# How does a small helical protein hold a surface that is part greasy, part polar?

What does a binder do when its landing site cannot settle on one chemistry? The target here is a cupin type-2 domain-containing protein, from a family known for its barrel of beta strands. The chosen site mixes strands with loops. Nonpolar side chains and aromatic rings lie among amides, a few charged groups and stretches of exposed backbone. Nonpolar surface wants close packing and no water; polar groups want hydrogen-bonding partners, and lose out if they are buried without them. A binder must serve both at once.

Our binder is a minibinder of 80 residues, mostly helix. Everything we say about it comes from computation: the complexes are modelled, the verdicts on binding are read from those models, and nothing has been measured.

Target sequence: MTDGTKNAQKGNDMSESAFDQTFPLGEPNDAYAQYFTGQSYNALLADGSVPVSNITFEPGCRNNWHIHHGTAGGGDQILLCTAGSGWYQADGEEAVSMEPGSAIRVPAGTKHWHGAKADSWFSHVAFITPGEGLRNEWLEPVSDDEYPTRQQNGQNA

Starting design: SEEKRKLYFAQLEQIKRQAPYPYRMAVKDFQKHKRRRAGLPASDEDVDEDFELTEEVLAELDEEDLEAVKELIDKYSPPQ

How does the starting design sit on the target? On the binder's helix 1, Q11 and Q14 pack on the target's A31 and Y32, Q14 also hydrogen-bonds to N29, and R17 forms a salt bridge with E27. Near the binder's other end, K70 and D74 on helix 4 reach the backbone of N136. In the tail, S77 hydrogen-bonds to Y32, P79 packs among P51, V52, S53, A126 and F127, and Q80 meets N29, Y32 and W138. Now we change one residue at a time, always on the best design so far.

## A10K

What if A10, a small residue on helix 1, becomes a long, positively charged lysine? Predicted binding is essentially unchanged, so the substitution is not carried forward. In the best design so far, A10 only grazes the target's A31; K10 packs against it. The likely reason for so little effect is that A31 is small and uncharged, and offers nothing for lysine's charge to pair with.

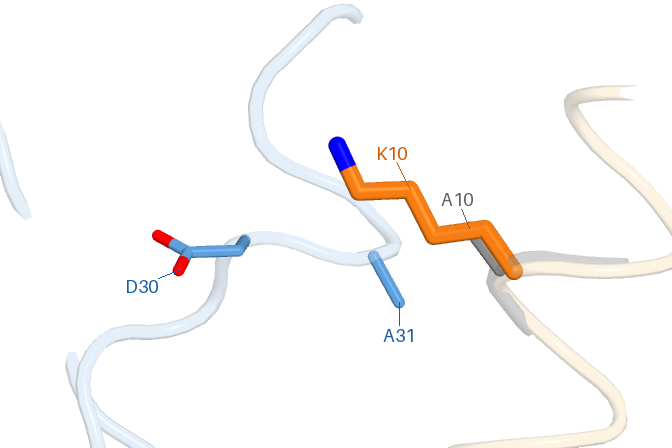
Close-up of A10K, with the old alanine in gray, the new lysine in orange and the target's D30 and A31 in blue. Dashes in these pictures mark polar contacts in a single prediction; a bond that most other predictions lack is treated as absent in the text.

## S77F

What if S77, in the tail after helix 4, gives up its small hydroxyl for the aromatic ring of phenylalanine? Predicted affinity falls, and S77 stays. The serine hydrogen-bonds to the target's Y32, whereas F77 packs on Y32 instead. Elsewhere, Q14 gains a hydrogen bond to the backbone of A31, while Q80 loses the one its own backbone made to N63. Perhaps the new ring-to-ring contact does not repay the lost hydrogen bonds, since phenylalanine's side chain can make none.

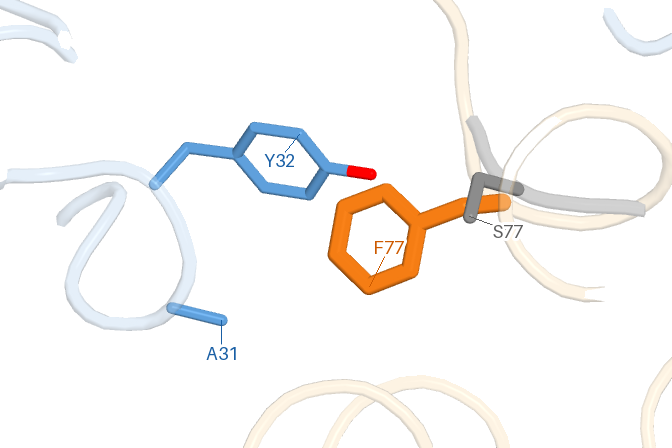
Close-up of S77F, showing the target's A31 and Y32.

## E71D

Does it matter if an acid gets shorter? E71 on helix 4 becomes aspartate, keeping its charge but losing some reach. The substitution is predicted to be neutral, and the best design so far stands. E71 lightly touches the target's L134; D71 forms a salt bridge with R135. Yet the binder's K70 now lies close to R135 as well, and two positive charges repel. One inference is that the attraction and the repulsion roughly cancel.

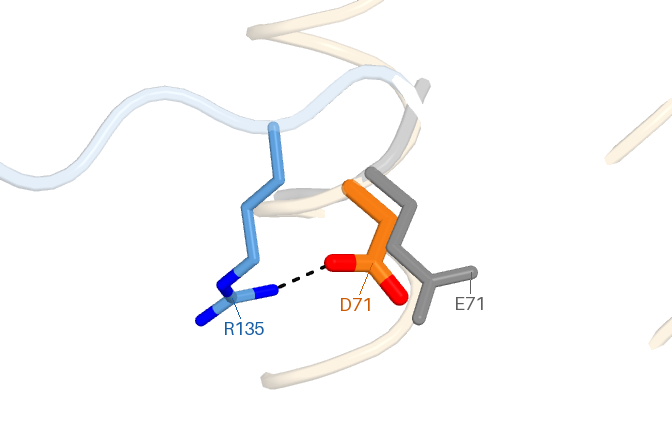
Close-up of E71D, showing the target's R135.

## A19F

Can the loop after helix 1 take a large aromatic residue, with phenylalanine replacing A19? This variant scores far below the best design so far and is dropped. A19 makes only slight contact with the target's L44 and D47, and F19 does pack on L44, a sensible nonpolar match. The binder's Y21 also gains packing on D47. But K70 loses its hydrogen bond to the backbone of N136, P78 leaves L44, and P79 leaves V52. Phenylalanine's bulk probably costs more in displaced neighbors than it earns.

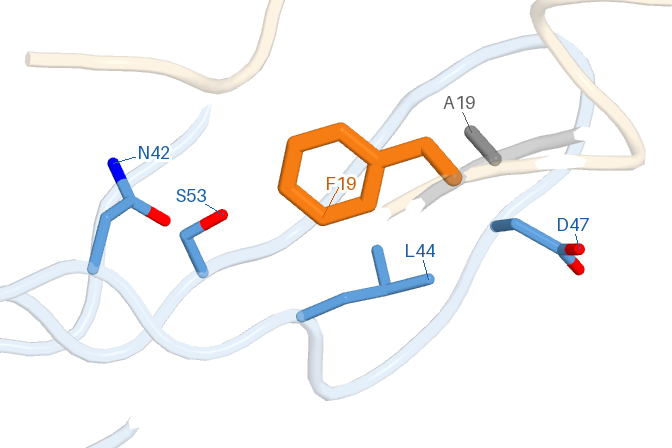
Close-up of A19F, showing the target's N42, L44, D47 and S53.

## S77E

Back to the tail: what if S77 becomes glutamate, longer and negatively charged? Predicted binding is improved, and E77 is carried forward. Where serine had one hydrogen bond, to Y32, glutamate has them to Y32, N136 and W138, and it packs on Y32 and N136. Q14 gains a hydrogen bond to the backbone of A31, A19 packs on P51 and P20 on L44. There are losses too: L7 leaves Q34, P22 leaves D47, and K70 lets go of the backbone of N136. A fair inference is that a longer polar side chain reaches more of the target's polar partners here.

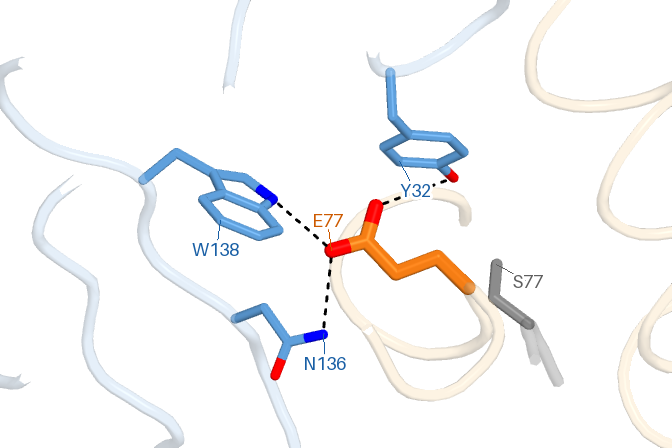
Close-up of S77E, showing the target's Y32, N136 and W138.

## Q18R

Should Q18, on helix 1, trade its neutral amide for the positive charge of arginine? The variant is predicted to be strongly deleterious, and Q18 stays. Glutamine hydrogen-bonds to the backbone of the target's N42 and L44 and packs on N42. R18 keeps the packing and adds a salt bridge with E27, but both backbone hydrogen bonds go. So do Q14's bond to the backbone of A31, P20's packing on L44 and E77's bond to Y32. The new charge pair probably cannot cover those losses, especially as R17 already offers E27 a positive partner in the starting design.

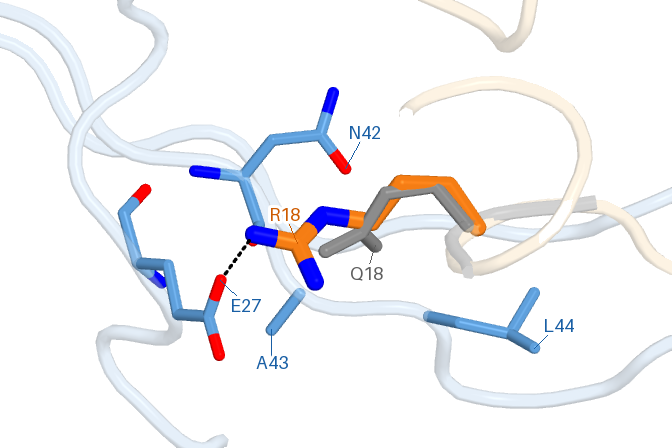
Close-up of Q18R, showing the target's E27, N42, A43 and L44.

## L7Q

Near the start of helix 1, what happens when nonpolar L7 becomes polar glutamine? Predicted binding is reduced, and L7 is kept. The residue itself makes little contact either way: leucine grazes A31 and Q34, glutamine Q34 and Y35. The larger changes are elsewhere. Q11 loses both its packing on A31 and its hydrogen bond to that residue's backbone, A19 leaves P51, and D74 gains packing on R135. The drop may reflect Q11's lost contacts more than anything Q7 does.

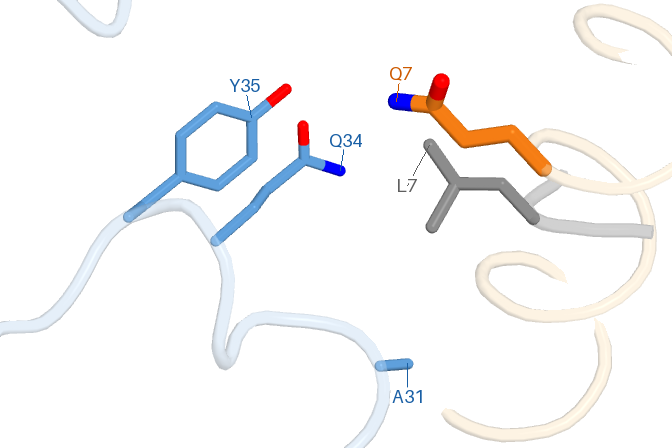
Close-up of L7Q, showing the target's A31, Q34 and Y35.

## E77Y

E77 now sits in the tail; could a tyrosine, aromatic but still able to hydrogen-bond, do its job? Predicted affinity falls sharply, and E77 remains. Glutamate's hydrogen bonds to Y32, N136 and W138 all vanish, and Y77 merely brushes Y32. Q14 leaves Y32, A19 leaves P51 and P20 leaves L44. In return, P22 packs on D47, D74 packs on R135, and K70 regains its hydrogen bond to the backbone of N136. The plainest inference is that, in this version of the design, tyrosine fails to replace glutamate's polar contacts.

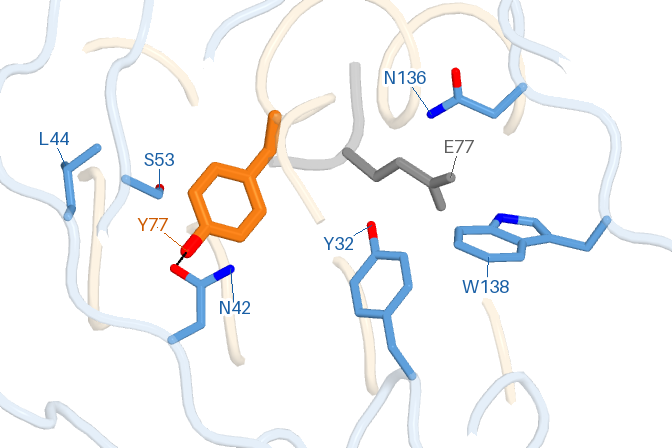
Close-up of E77Y, showing the target's Y32, N42, L44, S53, N136 and W138.

## K75Y

Would helix 4 gain from an aromatic ring in place of the charged K75? This one scores far below the best design so far, and the lysine stays. K75 barely meets the target's L134 and R135, while Y75 packs on L134. L7 also gains packing on Q34, A10 packs on A31, and K70 reaches the backbone of N136. Against that, Q11 and Q14 both lose hydrogen bonds to the backbone of A31, and A19 leaves P51. Those lost bonds may contribute, but the contacts do not fully explain so large a drop.

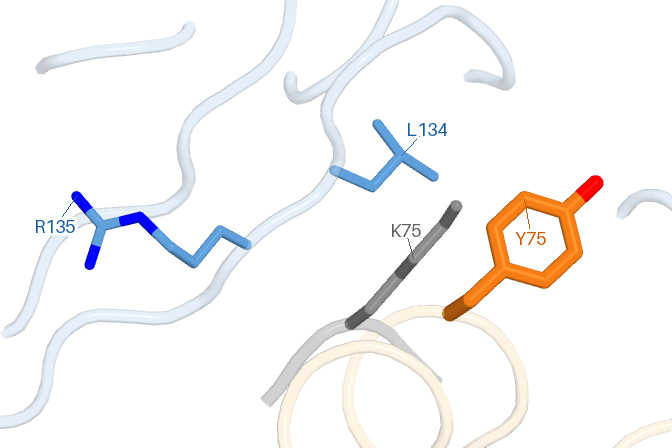
Close-up of K75Y, showing the target's L134 and R135.

## P22Y

What if P22, on helix 2, becomes tyrosine, with a larger and aromatic side chain? The substitution is predicted to be beneficial, and Y22 joins E77 in the best design so far. Proline and tyrosine both pack on the target's P51, so the list of partners hardly changes. E77 gains packing on W138 and gives up its hydrogen bond to Y32. Tyrosine's greater size may simply cover P51 better, though that is only an inference.

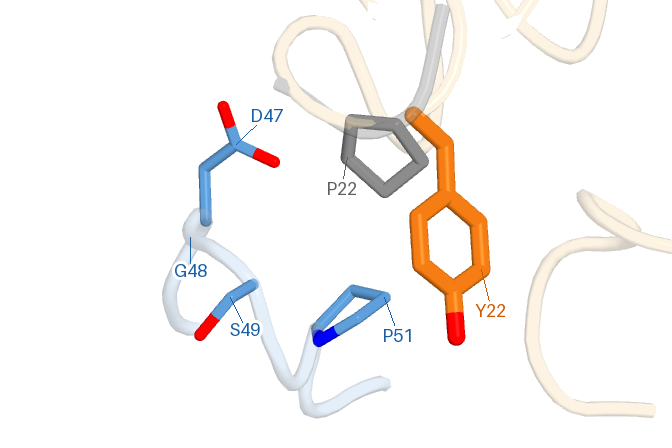
Close-up of P22Y, showing the target's D47, G48, S49 and P51.

## E77P

With Y22 in place, does the tail still need its glutamate, or will a proline do at position 77? Predicted binding is unchanged, and E77 is retained. That is puzzling, because glutamate packs on Y32, N136 and W138 and hydrogen-bonds to the last two, while P77 only skims Y32 and N136. P78 does gain packing on Y32. The contacts do not account for this result, and it should make us cautious about how much E77's hydrogen bonds are worth in this version.

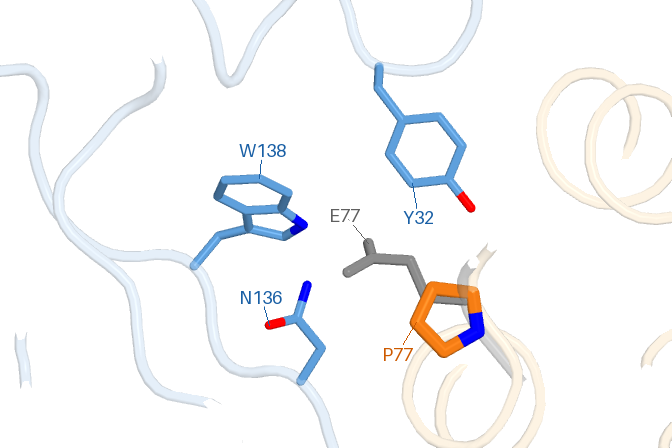
Close-up of E77P, showing the target's Y32, N136 and W138.

## E77Y, asked a second time

Tyrosine at position 77 did badly beside P22; how does it do beside Y22? Here it scores level with the best design so far, which stays as it is. Y77 gives up glutamate's contacts with Y32 and W138, but it hydrogen-bonds to the target's H68 and packs on H68, I128, R135 and N136. P78 again gains packing on Y32. This time the ring finds a set of partners of its own, which probably offsets what glutamate had.

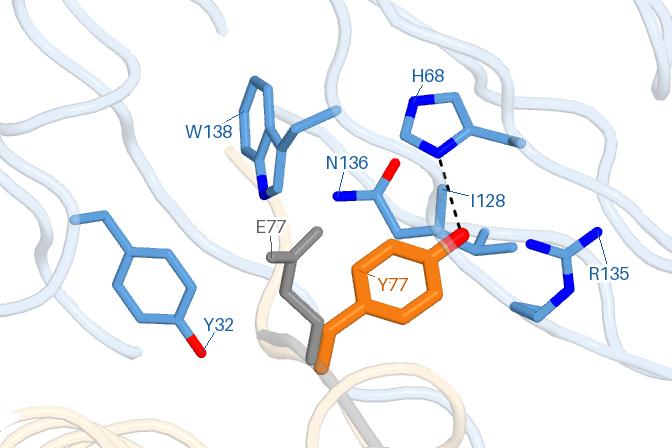
Close-up of E77Y beside Y22, showing the target's Y32, H68, I128, R135, N136 and W138.

## Q18R, asked a second time

Does Y22 make arginine any more welcome at position 18? Predicted binding is reduced again, though less severely than before, and Q18 stays. Glutamine hydrogen-bonds to E27 and to the backbone of N42 and L44. R18 forms its salt bridge with E27 and keeps the bond to the backbone of N42, but loses the one to L44. As before, the added charge does not seem to pay for lost backbone hydrogen bonding.

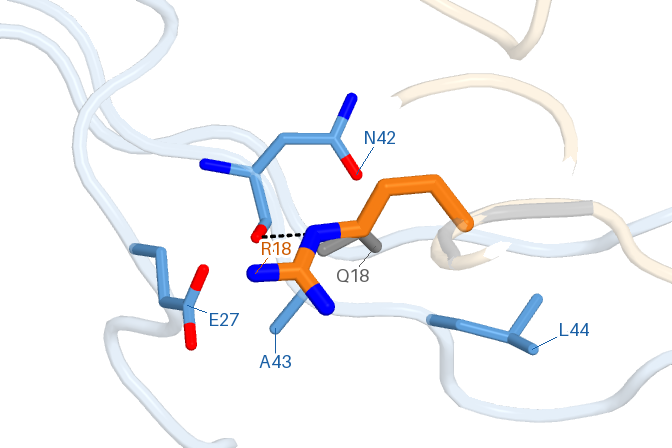
Close-up of Q18R beside Y22, showing the target's E27, N42, A43 and L44.

## D74Y

What does D74, on helix 4, contribute through its side chain, and would a tyrosine contribute more? The variant is predicted to be neutral, so D74 remains. The hydrogen bond between this residue's backbone and that of N136 is present with either side chain. Y74 adds packing on R135, and E71 forms a salt bridge with R135. The gains look real on paper but bring no predicted benefit; perhaps the shared backbone bond is what counts most here.

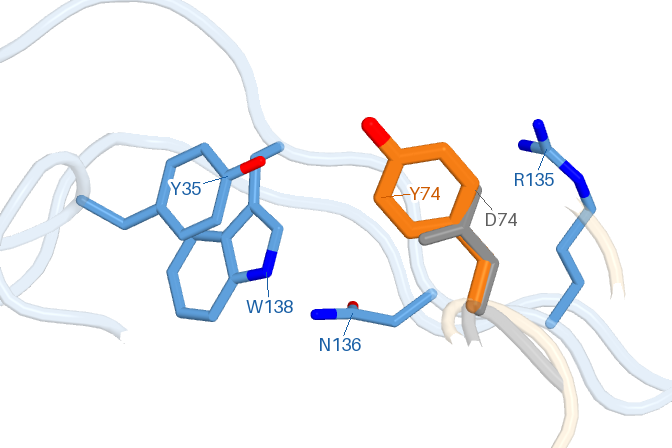
Close-up of D74Y, showing the target's Y35, R135, N136 and W138.

## P79D

Could the tail's P79 give way to a small, negatively charged aspartate? Predicted affinity falls, and the proline is kept. P79 packs on P51, S53, A126 and F127, and its backbone hydrogen-bonds to N42. D79 loses that bond along with P51 and S53. It gains hydrogen bonds to Q77 and to the backbone of F127, and touches Q77 and I128. The likely trouble is a charged group among largely nonpolar neighbors.

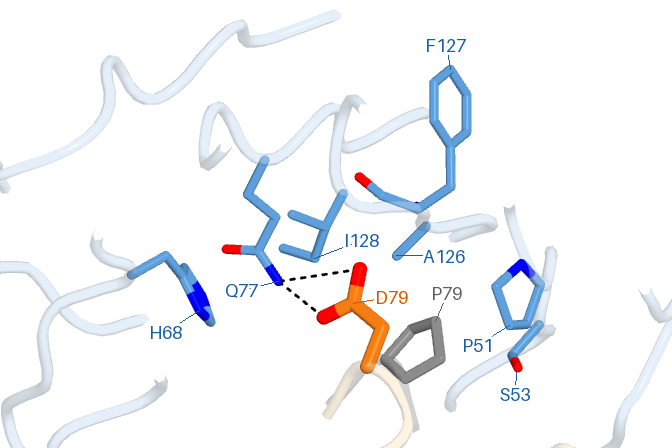
Close-up of P79D, showing the target's P51, S53, H68, Q77, A126, F127 and I128.

## L7Q, asked a second time

Glutamine at position 7 was a loss beside P22; is it still one beside Y22? No difference is predicted this time, and L7 stays. Q7 now hydrogen-bonds to the backbone of A31, while Q11 loses its own bond to the same place. D74 also gains a hydrogen bond from its backbone to N136. One glutamine seems to stand in for another, which would fit a level result.

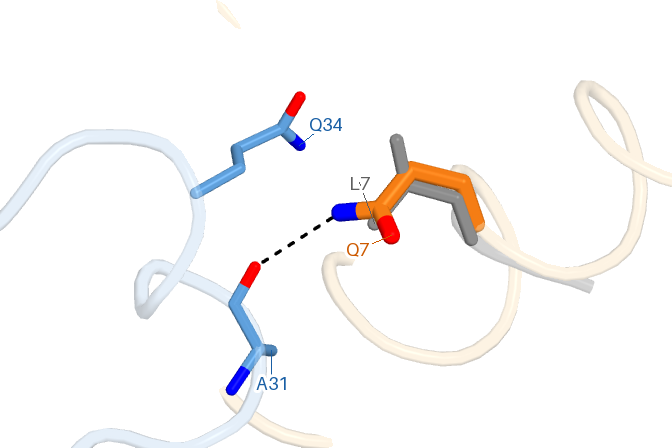
Close-up of L7Q beside Y22, showing the target's A31 and Q34.

## Y22L

Finally, does position 22 need an aromatic ring, or only a sizeable nonpolar side chain? Leucine in place of Y22 leaves predicted binding about where it was, and the tyrosine is kept. Y22 packs on P51; L22 packs on P51 and S49. Since leucine does as well, the ring itself is probably not essential.

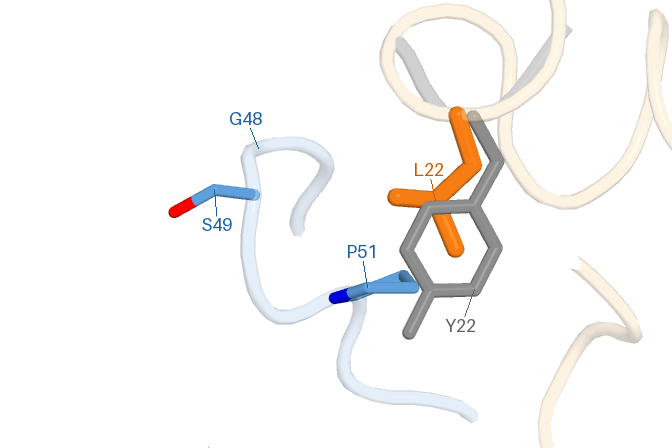
Close-up of Y22L, showing the target's G48, S49 and P51.

## The design that remains

The overall best is therefore the starting design with S77E/P22Y, and it is predicted to bind far better than the start.

Final design: SEEKRKLYFAQLEQIKRQAPYYYRMAVKDFQKHKRRRAGLPASDEDVDEDFELTEEVLAELDEEDLEAVKELIDKYEPPQ

In its modelled complex, Q11, Q14, R17 and Q18 line helix 1 against A31, Y32, N29, E27, N42 and L44. A19 and Y22 pack on P51, P20 on L44 and D47, and Y21 on G48 and S49. In the tail, E77 meets N136 and W138, P79 fills its nonpolar patch, and Q80 reaches N29, Y32, F36 and W138.

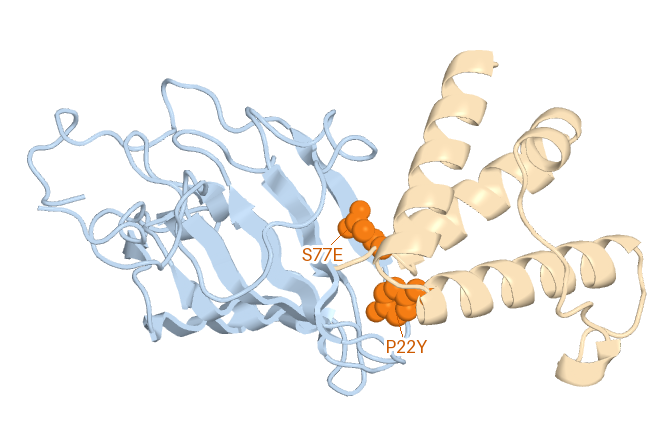
The whole final complex, with the target in pale blue, the binder in pale orange and the side chains that differ from the start as orange spheres.

## What does this target want from a binder?

Along helix 1, the predictions favor neutral side chains that can hydrogen-bond to exposed backbone. Q18 is the clearest case: arginine loses there twice, despite its salt bridge with E27. Q11 and Q14 play a similar part at A31, though neither was substituted directly. Position 7 prefers leucine in one version and accepts glutamine in the other.

Beside P51, position 22 favors a larger nonpolar or aromatic side chain, with tyrosine and leucine level and proline behind. Position 19 is better kept small, at least compared with phenylalanine. Position 79 favors proline over a charged aspartate.

Position 77 teaches caution. Glutamate beats serine beside P22, where both aromatic replacements lose, yet beside Y22 proline and tyrosine match it. The worth of a residue here depends on its neighbors. On helix 4, K75 is best left alone rather than made aromatic, while positions 71 and 74 tolerate the substitutions tried, as does position 10 on helix 1.

What is best avoided, then? The predictions warn against giving up backbone hydrogen bonds for one more charge, forcing bulk into a tight loop, and placing charge in a nonpolar patch. They also show that a new contact, however attractive, does not guarantee a better binder.